Substitutions in a minibinder against a bacterial ester cyclase

The target is a bacterial ester cyclase: MSRDNATIVRQFVDDVITQGNIEAAGKYIWEDVVEQVPLPGQGPGLEGLKDILRAMRTGFPDIVFSIQEQITEHDKVASRFEWTGTHNGEFLGIPATGRPVRVWGIVIDRLEEGRIKDTRIIMDTMSLMGQLGVLPPPPTP

The starting binder is: SALEEIRKAFKLMIDDALKVYKKNGGKLTDDDLLKVYKKILKEAGAGVKKAAKFAYDFIKKNNADSVIKLYE

Co-folded model of the target and the binder:
């Protein structure tokens, strides 16, 4: 069955990230996937990506990852996303704050034979840390 | 608390880096940030020292000059 690459990315995000079926990530992602912009502490390949996803669910057990729009060209899918969650567990060494967060970003996935082979991501981590109350507020005039 | 130590570490890092940024005419290099971090390690209590590494790494990752400019 032929599915387009954008649909595969949406199914990955829903199945693995939002619903938390992290051990199913290999259905959508090659074992030797290359993360071109690794998050702090991310190890190589699929196992490194799964470790990051586990860390996010530990910090934000109610995480919802929503794709807002997608652009496809050849073997690449660019997805603008927004994720939400409540900081109810430790995340990156920061104890639970109880605060809700809403964080946007963009990820570009390149697929080979219907699975993600390399990826690069940016998300608004400054806003995240501000929402968690970790950063001091910038001065106002 | 550990959260308060992280908040304090960020405040110390940002306040000191902002002073250097302004002294340098609106510039902060990675070496400048490292010197700020090392100064905090010498002067801070034990709990804040661990949190300072987190704050240093975060500020450096997000382009220290750009981060500190937000507090200008």
């Amino acid at each position: 069955m032929s599915r387009d690459n954008a649909t595969i990315v949406r199914q990955f995000v829903d199945d693995v990230i939002t619903q938390g079926n992290i051990e199913a990530a290999g259905k959508y992602i090659w074992e030797d996937v290359v993360e071109q912009v690794p998050l702090p502490g991310q190890g190589p390949g699929l196992e490194g990506l799964k470790d990051i996803l586990r860390a996010m669910r530990t910090g934000f057990p109610d995480i919802v990852f929503s794709i807002q729009e997608q652009i496809t060209e050849h073997d690449k899918v660019a997805s603008r996303f927004e994720w939400t969650g409540t900081h109810n567990g430790e995340f990156l060494g920061i104890p639970a704050t109880g605060r809700p967060v809403r964080v946007w970003g963009i990820v570009i996935d390149r697929l080979e034979e219907g699975r993600i082979k390399d990826t690069r991501i940016i998300m608004d981590t400054m806003s995240l840390m501000g929402q968690l109350g970790v950063l001091p507020p910038p001065p106002t005039p | 608390s550990a959260l308060e130590e992280i908040r304090k570490a960020f405040k110390l890092m940002i306040d000191d880096a902002l002073k250097v940024y302004k002294k340098n005419g609106g510039k902060l290099t990675d070496d400048d940030l490292l010197k700020v971090y090392k100064k905090i390690l010498k002067e801070a209590g034990a709990g804040v020292k661990k949190a300072a590494k987190f704050a240093y790494d975060f500020i450096k990752k997000n382009n220290a000059d750009s981060v500190i400019k937000l507090y200008e």

All structures and effects described here come from computed predictions of the interface, not from measurements.

1. How do the binder substitutions F54→N, N62→Y and E72→F compare with the starting design, the first baseline? Predicted affinity falls sharply. In helix 3, F54 lies against the target's L92 and I94, whereas N54 only hydrogen-bonds to the backbone of G93. Y62 still bonds to the target's T125 but leaves M126. Lost hydrophobic contact is a plausible cause.

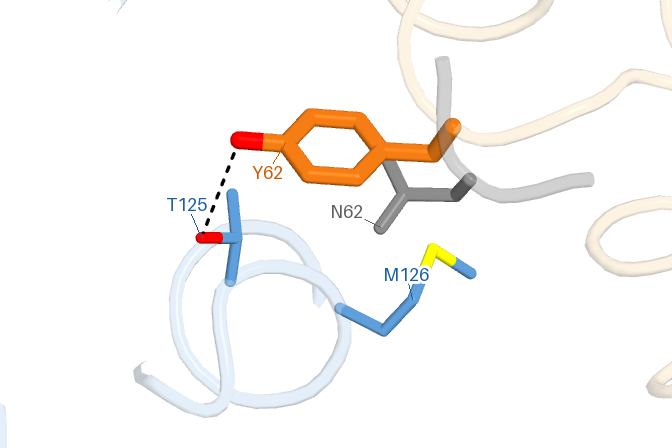
N62→Y beside the target's T125 and M126, with the old side chain gray, the new one orange and target residues blue. The close-ups each come from a single predicted structure, whose polar contacts are dashed; some don't hold up in repeat predictions, and the text doesn't count them.

2. What follows from F58→Y, L70→V and E72→D? The candidate is expected to be a much weaker binder. F58 in helix 3 rests on the target's T125, M126 and M129. Y58 adds hydrogen bonds there but loses its packing with M126, while V70 settles against M126 and P138. This largely nonpolar patch may accommodate a hydroxyl poorly.

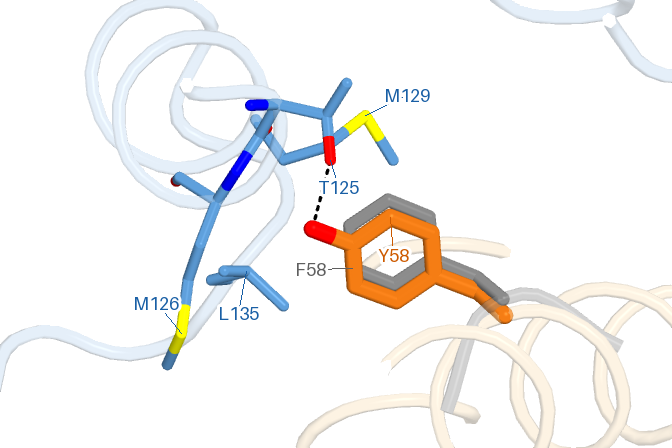
F58→Y with the target's T125, M126, M129 and L135.

3. What happens with L3→F in helix 1, plus L70→F and Y71→R in helix 4? Predicted affinity drops steeply, and no reliable bound arrangement emerges. In the baseline, L3 meets the target's T97, and Y71 lies along its P136, P138 and P139. Charged arginine probably substitutes poorly for a ring against prolines.

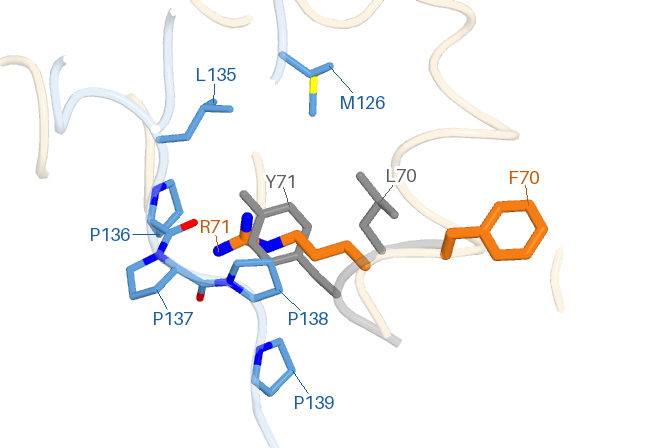
Y71→R and L70→F overlaid on the earlier pose, near the target's M126 and L135 through P139.

4. How does helix 1 respond to L3→V, I6→H and K11→E? Predicted affinity is about unchanged, so the baseline stays. The shorter V3 only grazes the target's T97, but H6 keeps the contact with I94 and adds V134, and E11 reaches P136. Gains and losses may cancel.

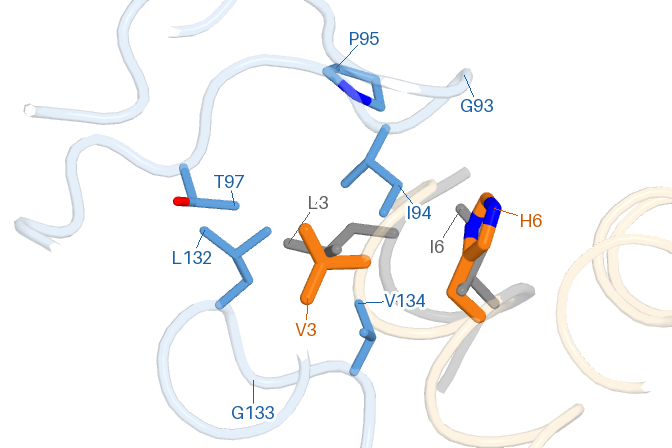
L3→V and I6→H near the target's I94, P95, T97 and V134.

5. What is the effect of R7→P with N62→L? A far weaker binder is expected, and its placement is uncertain. In the baseline, R7 hydrogen-bonds to the backbone of the target's G133, and N62 to T125. Neither new side chain can make such a bond, and proline may also distort helix 1.

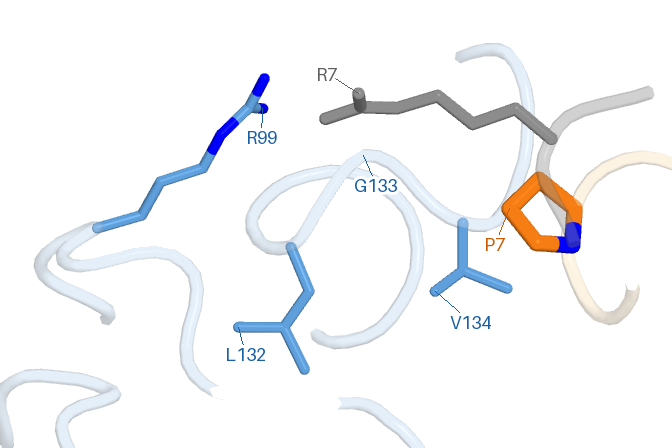
R7→P near the target's R99, L132, G133 and V134.

6. What do K8→L and M13→L do in helix 1? Predicted affinity rises, and this candidate becomes the baseline. Neither position makes steady contact with the target before or after, although the binder's I6 gains contact with the target's V134. Leucine favors helices and might steady this one, but direct contacts do not explain the gain.

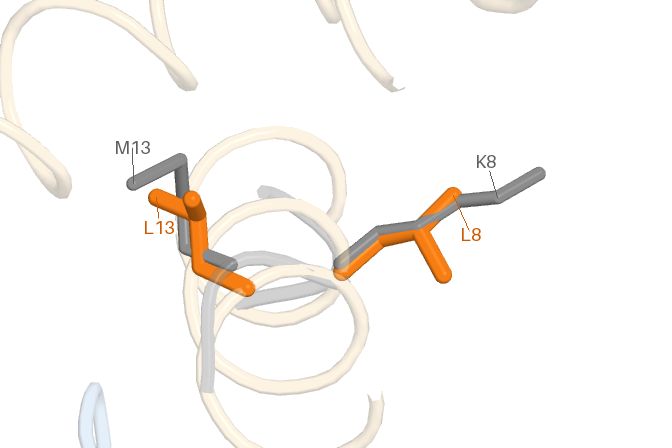
K8→L and M13→L, with no target residue close enough to draw.

7. How does the baseline fare with E4→K, R7→Q and K61→S? Predicted affinity holds level, and none is kept. Q7 preserves the hydrogen bond to the target's G133 and removes a positive charge near its R99, but loses contact with V134. Position 4 stays off the interface, and S61 gives up only glancing contacts. The bond may matter more than the charge.

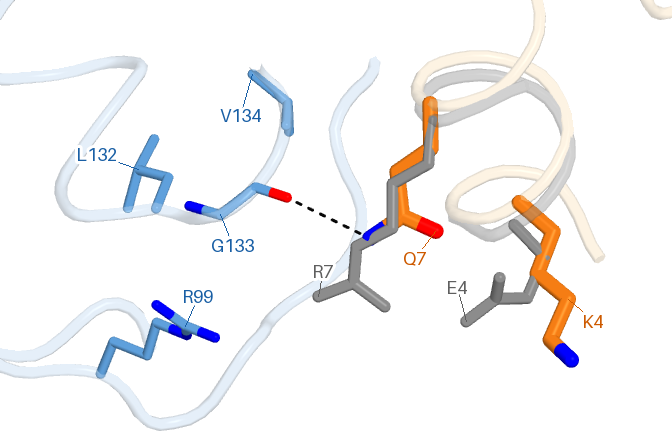
R7→Q and E4→K, with the target's R99, G133 and V134.

8. What comes of exchanging aromatic rings through F58→W and Y71→F? The candidate is expected to be a weaker binder. W58 retains its neighbors and adds the target's L135, but F71, lacking a hydroxyl, loses the hydrogen bond to the P136 backbone. The binder's I6 and F54 also part from the target's I94 and L92, respectively, suggesting that the larger W58 may shift the fit.

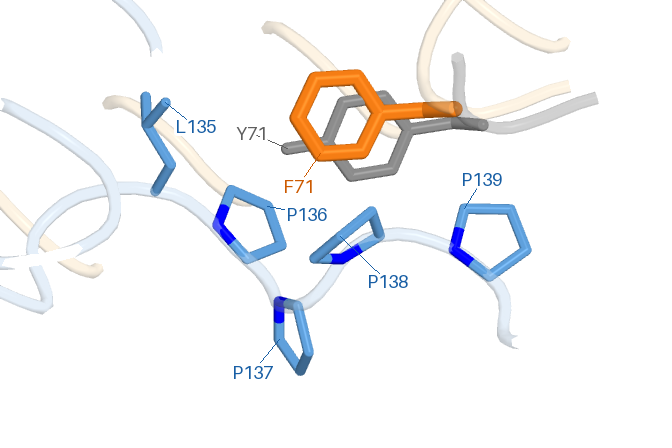
Y71→F beside the target's L135 through P139.

9. What about F54→W, F58→M and Y71→K? Predicted affinity falls a long way, with no dependable model of the complex. In the baseline, these three rings cover the target's L92 and I94, its helix around M126, and its prolines from P136 onward. Altering all three probably disrupts too much fitted surface.

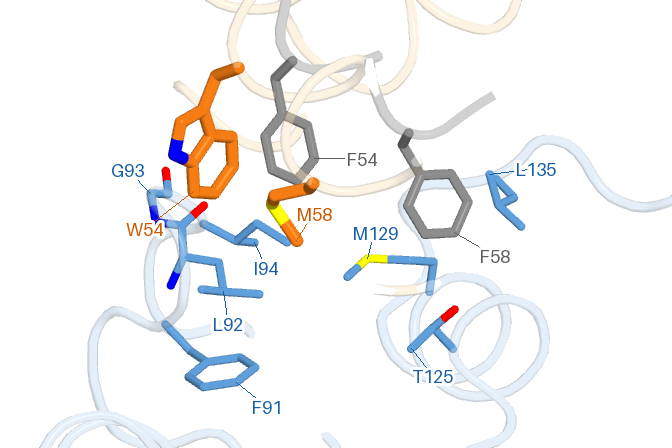
F58→M and F54→W overlaid on the earlier pose, near the target's L92, I94, T125 and M129.

10. Where do L3→T and L70→F lead? Predicted affinity falls. The smaller, polar T3 only brushes the target's T97. F70 gains contact with the target's M126 and P138, while the binder's N62 and Y71 lose those same partners. Since valine was tolerated at position 3, crowding by F70 is a reasonable suspect, though threonine's polarity could contribute.

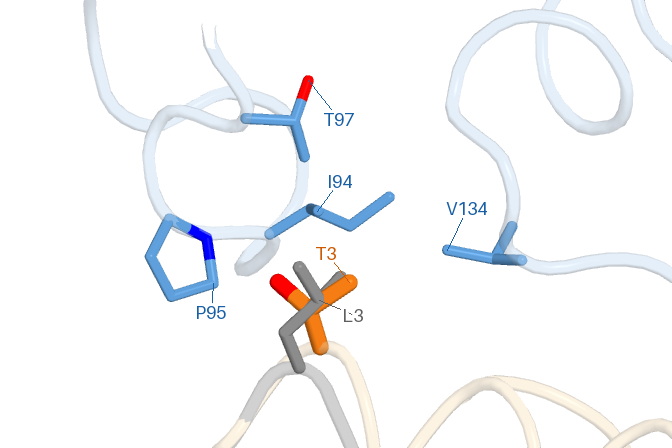
L3→T with the target's I94, P95, T97 and V134.

11. How do N62→Q, L70→I and E72→Q affect the binder? It is expected to be a stronger binder, and all three enter the baseline. Q62 keeps the hydrogen bond to the target's T125 but no longer rests on M126, while I70 and Q72 remain at the fringe. The longer amide may bond more comfortably, but the contacts show no clear source for the gain.

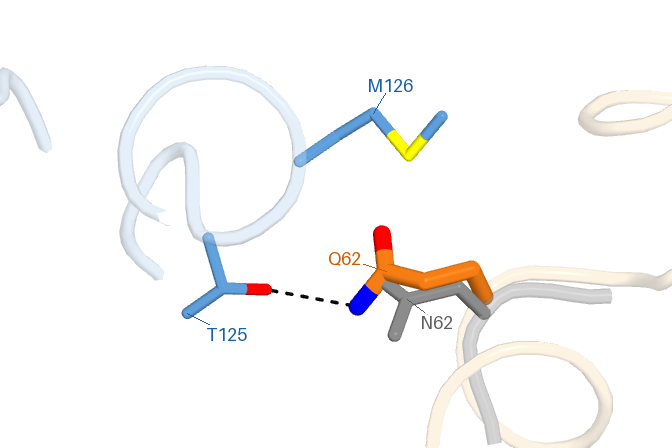
N62→Q beside the target's T125 and M126.

12. What results from Y37→K, K61→S and A64→T? A weaker binder is expected. Positions 37 and 64 make no steady target contact, and S61 loses only a faint one with the target's P38. Because K61→S appeared in a neutral candidate earlier, the other two may be unsettling the binder's own helices.

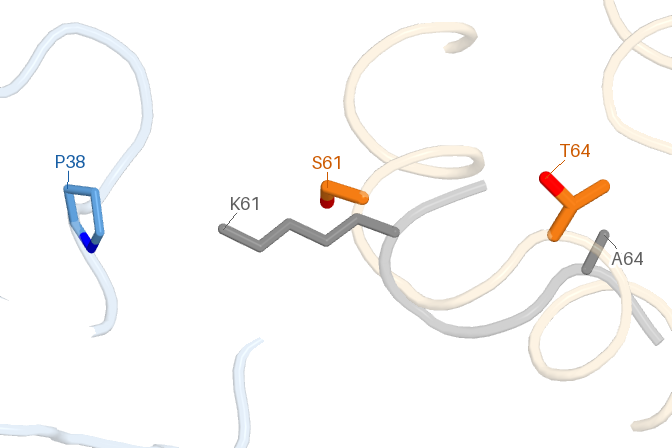
K61→S and A64→T, with the target's P38.

13. What if two rings grow, through F10→Y and Y71→W? Predicted affinity falls markedly. Y10 in helix 1 still meets the target's V134 and L135, but brings a hydroxyl to these hydrophobic residues. W71 bonds to the backbone of both P136 and P137 and reaches M126, yet leaves P138. The extra hydrogen bond apparently cannot make up for an altered fit.

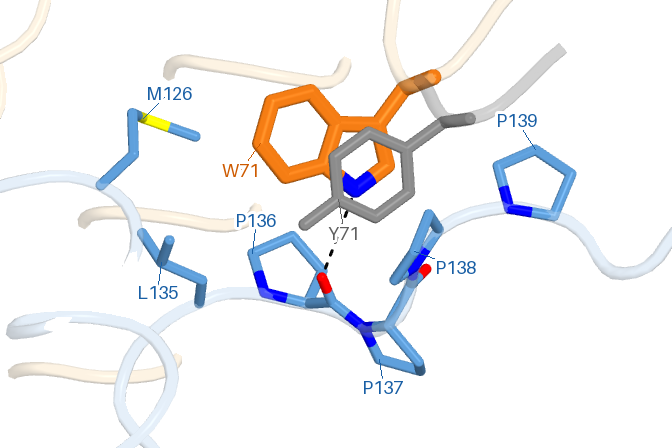
Y71→W with the target's M126 and L135 through P139.

14. How do L3→E, F10→I and F58→Y perform? The candidate is expected to bind much more weakly, and its position on the target is unresolved. The substitutions put a charge where leucine met the target's T97, remove the ring against V134 and L135, and add a hydroxyl by M126. Any of these could contribute.

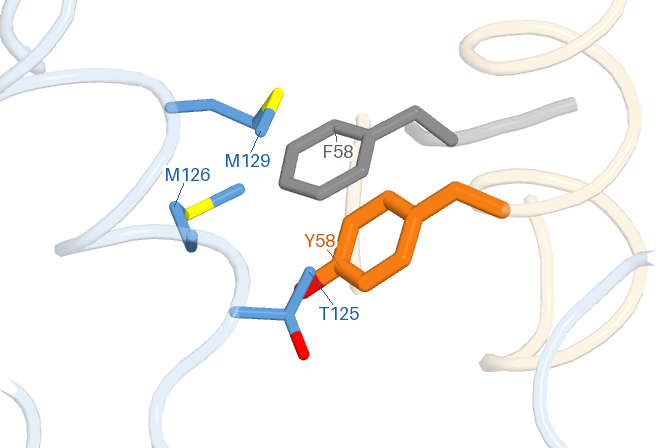
F58→Y overlaid on the earlier pose, near the target's T125, M126 and M129.

15. What do K11→R and L28→I change? Predicted affinity stays about the same, and so does the baseline. Like lysine, R11 only skims the target's P136, and loop position 28 remains off the interface.

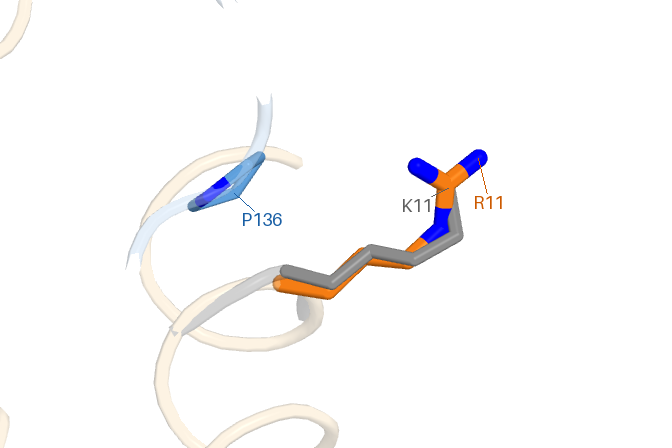
K11→R beside the target's P136.

16. What is the outcome of I6→R, Q62→N and Q72→H? There is a large fall in predicted affinity. R6 abandons the target's I94 and V134 to lie against G93 and bond to the L92 backbone. N62 recovers its earlier contacts, and H72 has no steady ones. Reverting position 62 may cost something, but losing the hydrophobic contacts at position 6 seems the likelier main cause.

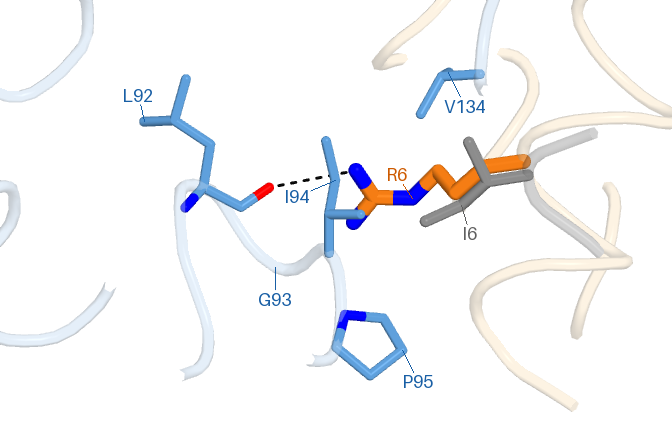
I6→R with the target's L92, G93, I94 and V134.

17. How about K11→A, L28→I and E43→K? No real change in affinity is predicted, and none is adopted. A11 still only grazes the target's P136, and positions 28 and 43 make no steady contact. Position 11 has now tolerated positive, negative and small side chains.

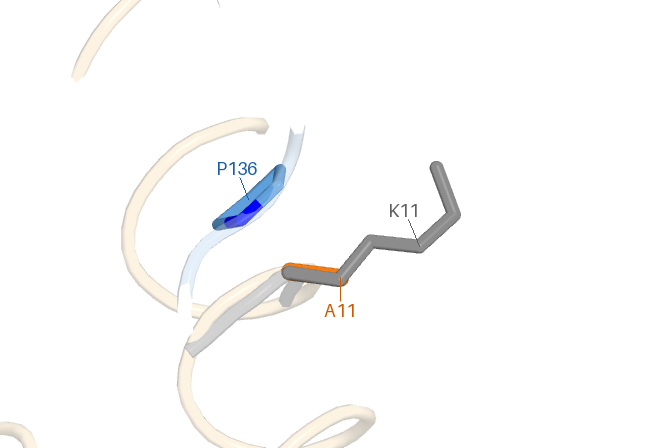
K11→A beside the target's P136.

18. What is the effect of E4→K in helix 1 and V48→Q in helix 3? The candidate is expected to bind about as well as the baseline, which stays. Neither position engages the target before or after, which probably explains the tolerance.

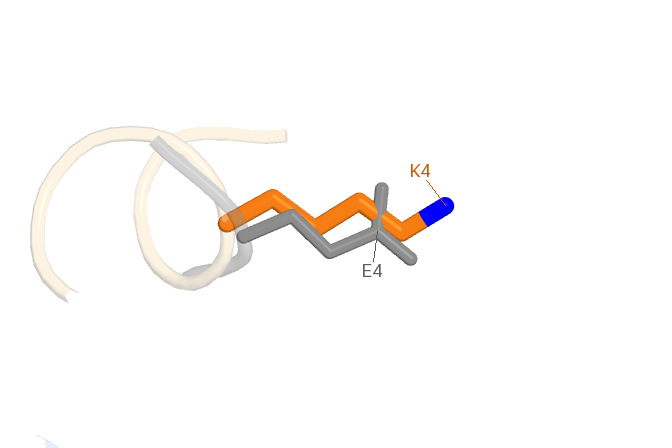
E4→K, with no target residue close enough to draw.

19. What follows from A2→L, R7→M and F10→Y in helix 1? Predicted affinity plunges, and no trustworthy bound structure is found. A2 was only marginally near the target's P95. Methionine cannot reproduce the side-chain hydrogen bond from R7 to the target's G133, and tyrosine again adds polarity where F10 met V134 and L135. Their shares of the loss cannot be separated.

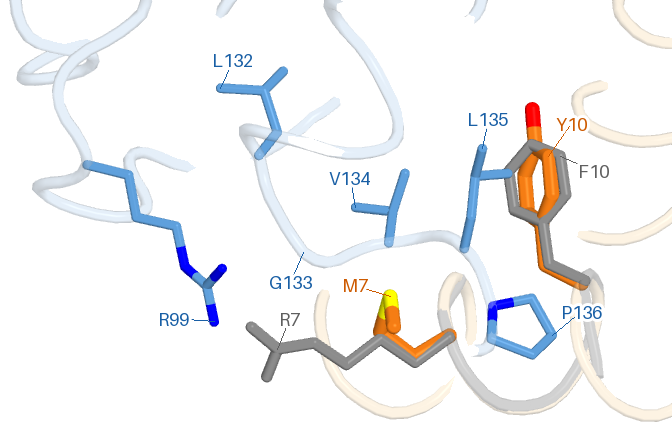
R7→M and F10→Y overlaid on the earlier pose, near the target's R99, G133, V134 and L135.

The best design overall is candidate 11, which carries K8→L, M13→L, N62→Q, L70→I and E72→Q. It has a confidently modelled interface and is expected to be a stronger binder than the starting design.

Its sequence is: SALEEIRLAFKLLIDDALKVYKKNGGKLTDDDLLKVYKKILKEAGAGVKKAAKFAYDFIKKQNADSVIKIYQ

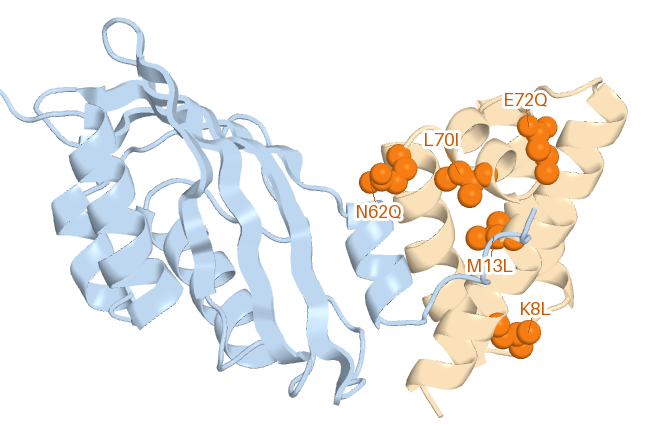
The final complex, with the target pale blue, the binder pale orange and side chains that differ from the start shown as orange spheres.

The predictions favor closely fitted hydrophobic side chains against this target. The binder's I6 and F54 cover the target's loop around I94, F10 meets V134 and L135, and F58 rests on T125, M126 and M129. Binder residues L3, I14 and V67 add contacts with the target's T97, P136 and M126, respectively. Y71 supplies both a ring for the target's prolines and a hydroxyl for the P136 backbone. Two other binder positions appear to suit hydrogen bonding: arginine or glutamine at 7 for the target's G133, and glutamine at 62 for its T125.

Because the substitutions came in groups, individual preferences remain inferences. Still, every candidate that alters F10, F54, F58 or Y71 has lower predicted affinity, even when it adds hydrogen bonds. The predictions also argue against arginine at binder position 6, a bulky ring at 70, and side chains unable to hydrogen-bond at 7. They favor keeping the aromatic contacts intact while making modest changes around them.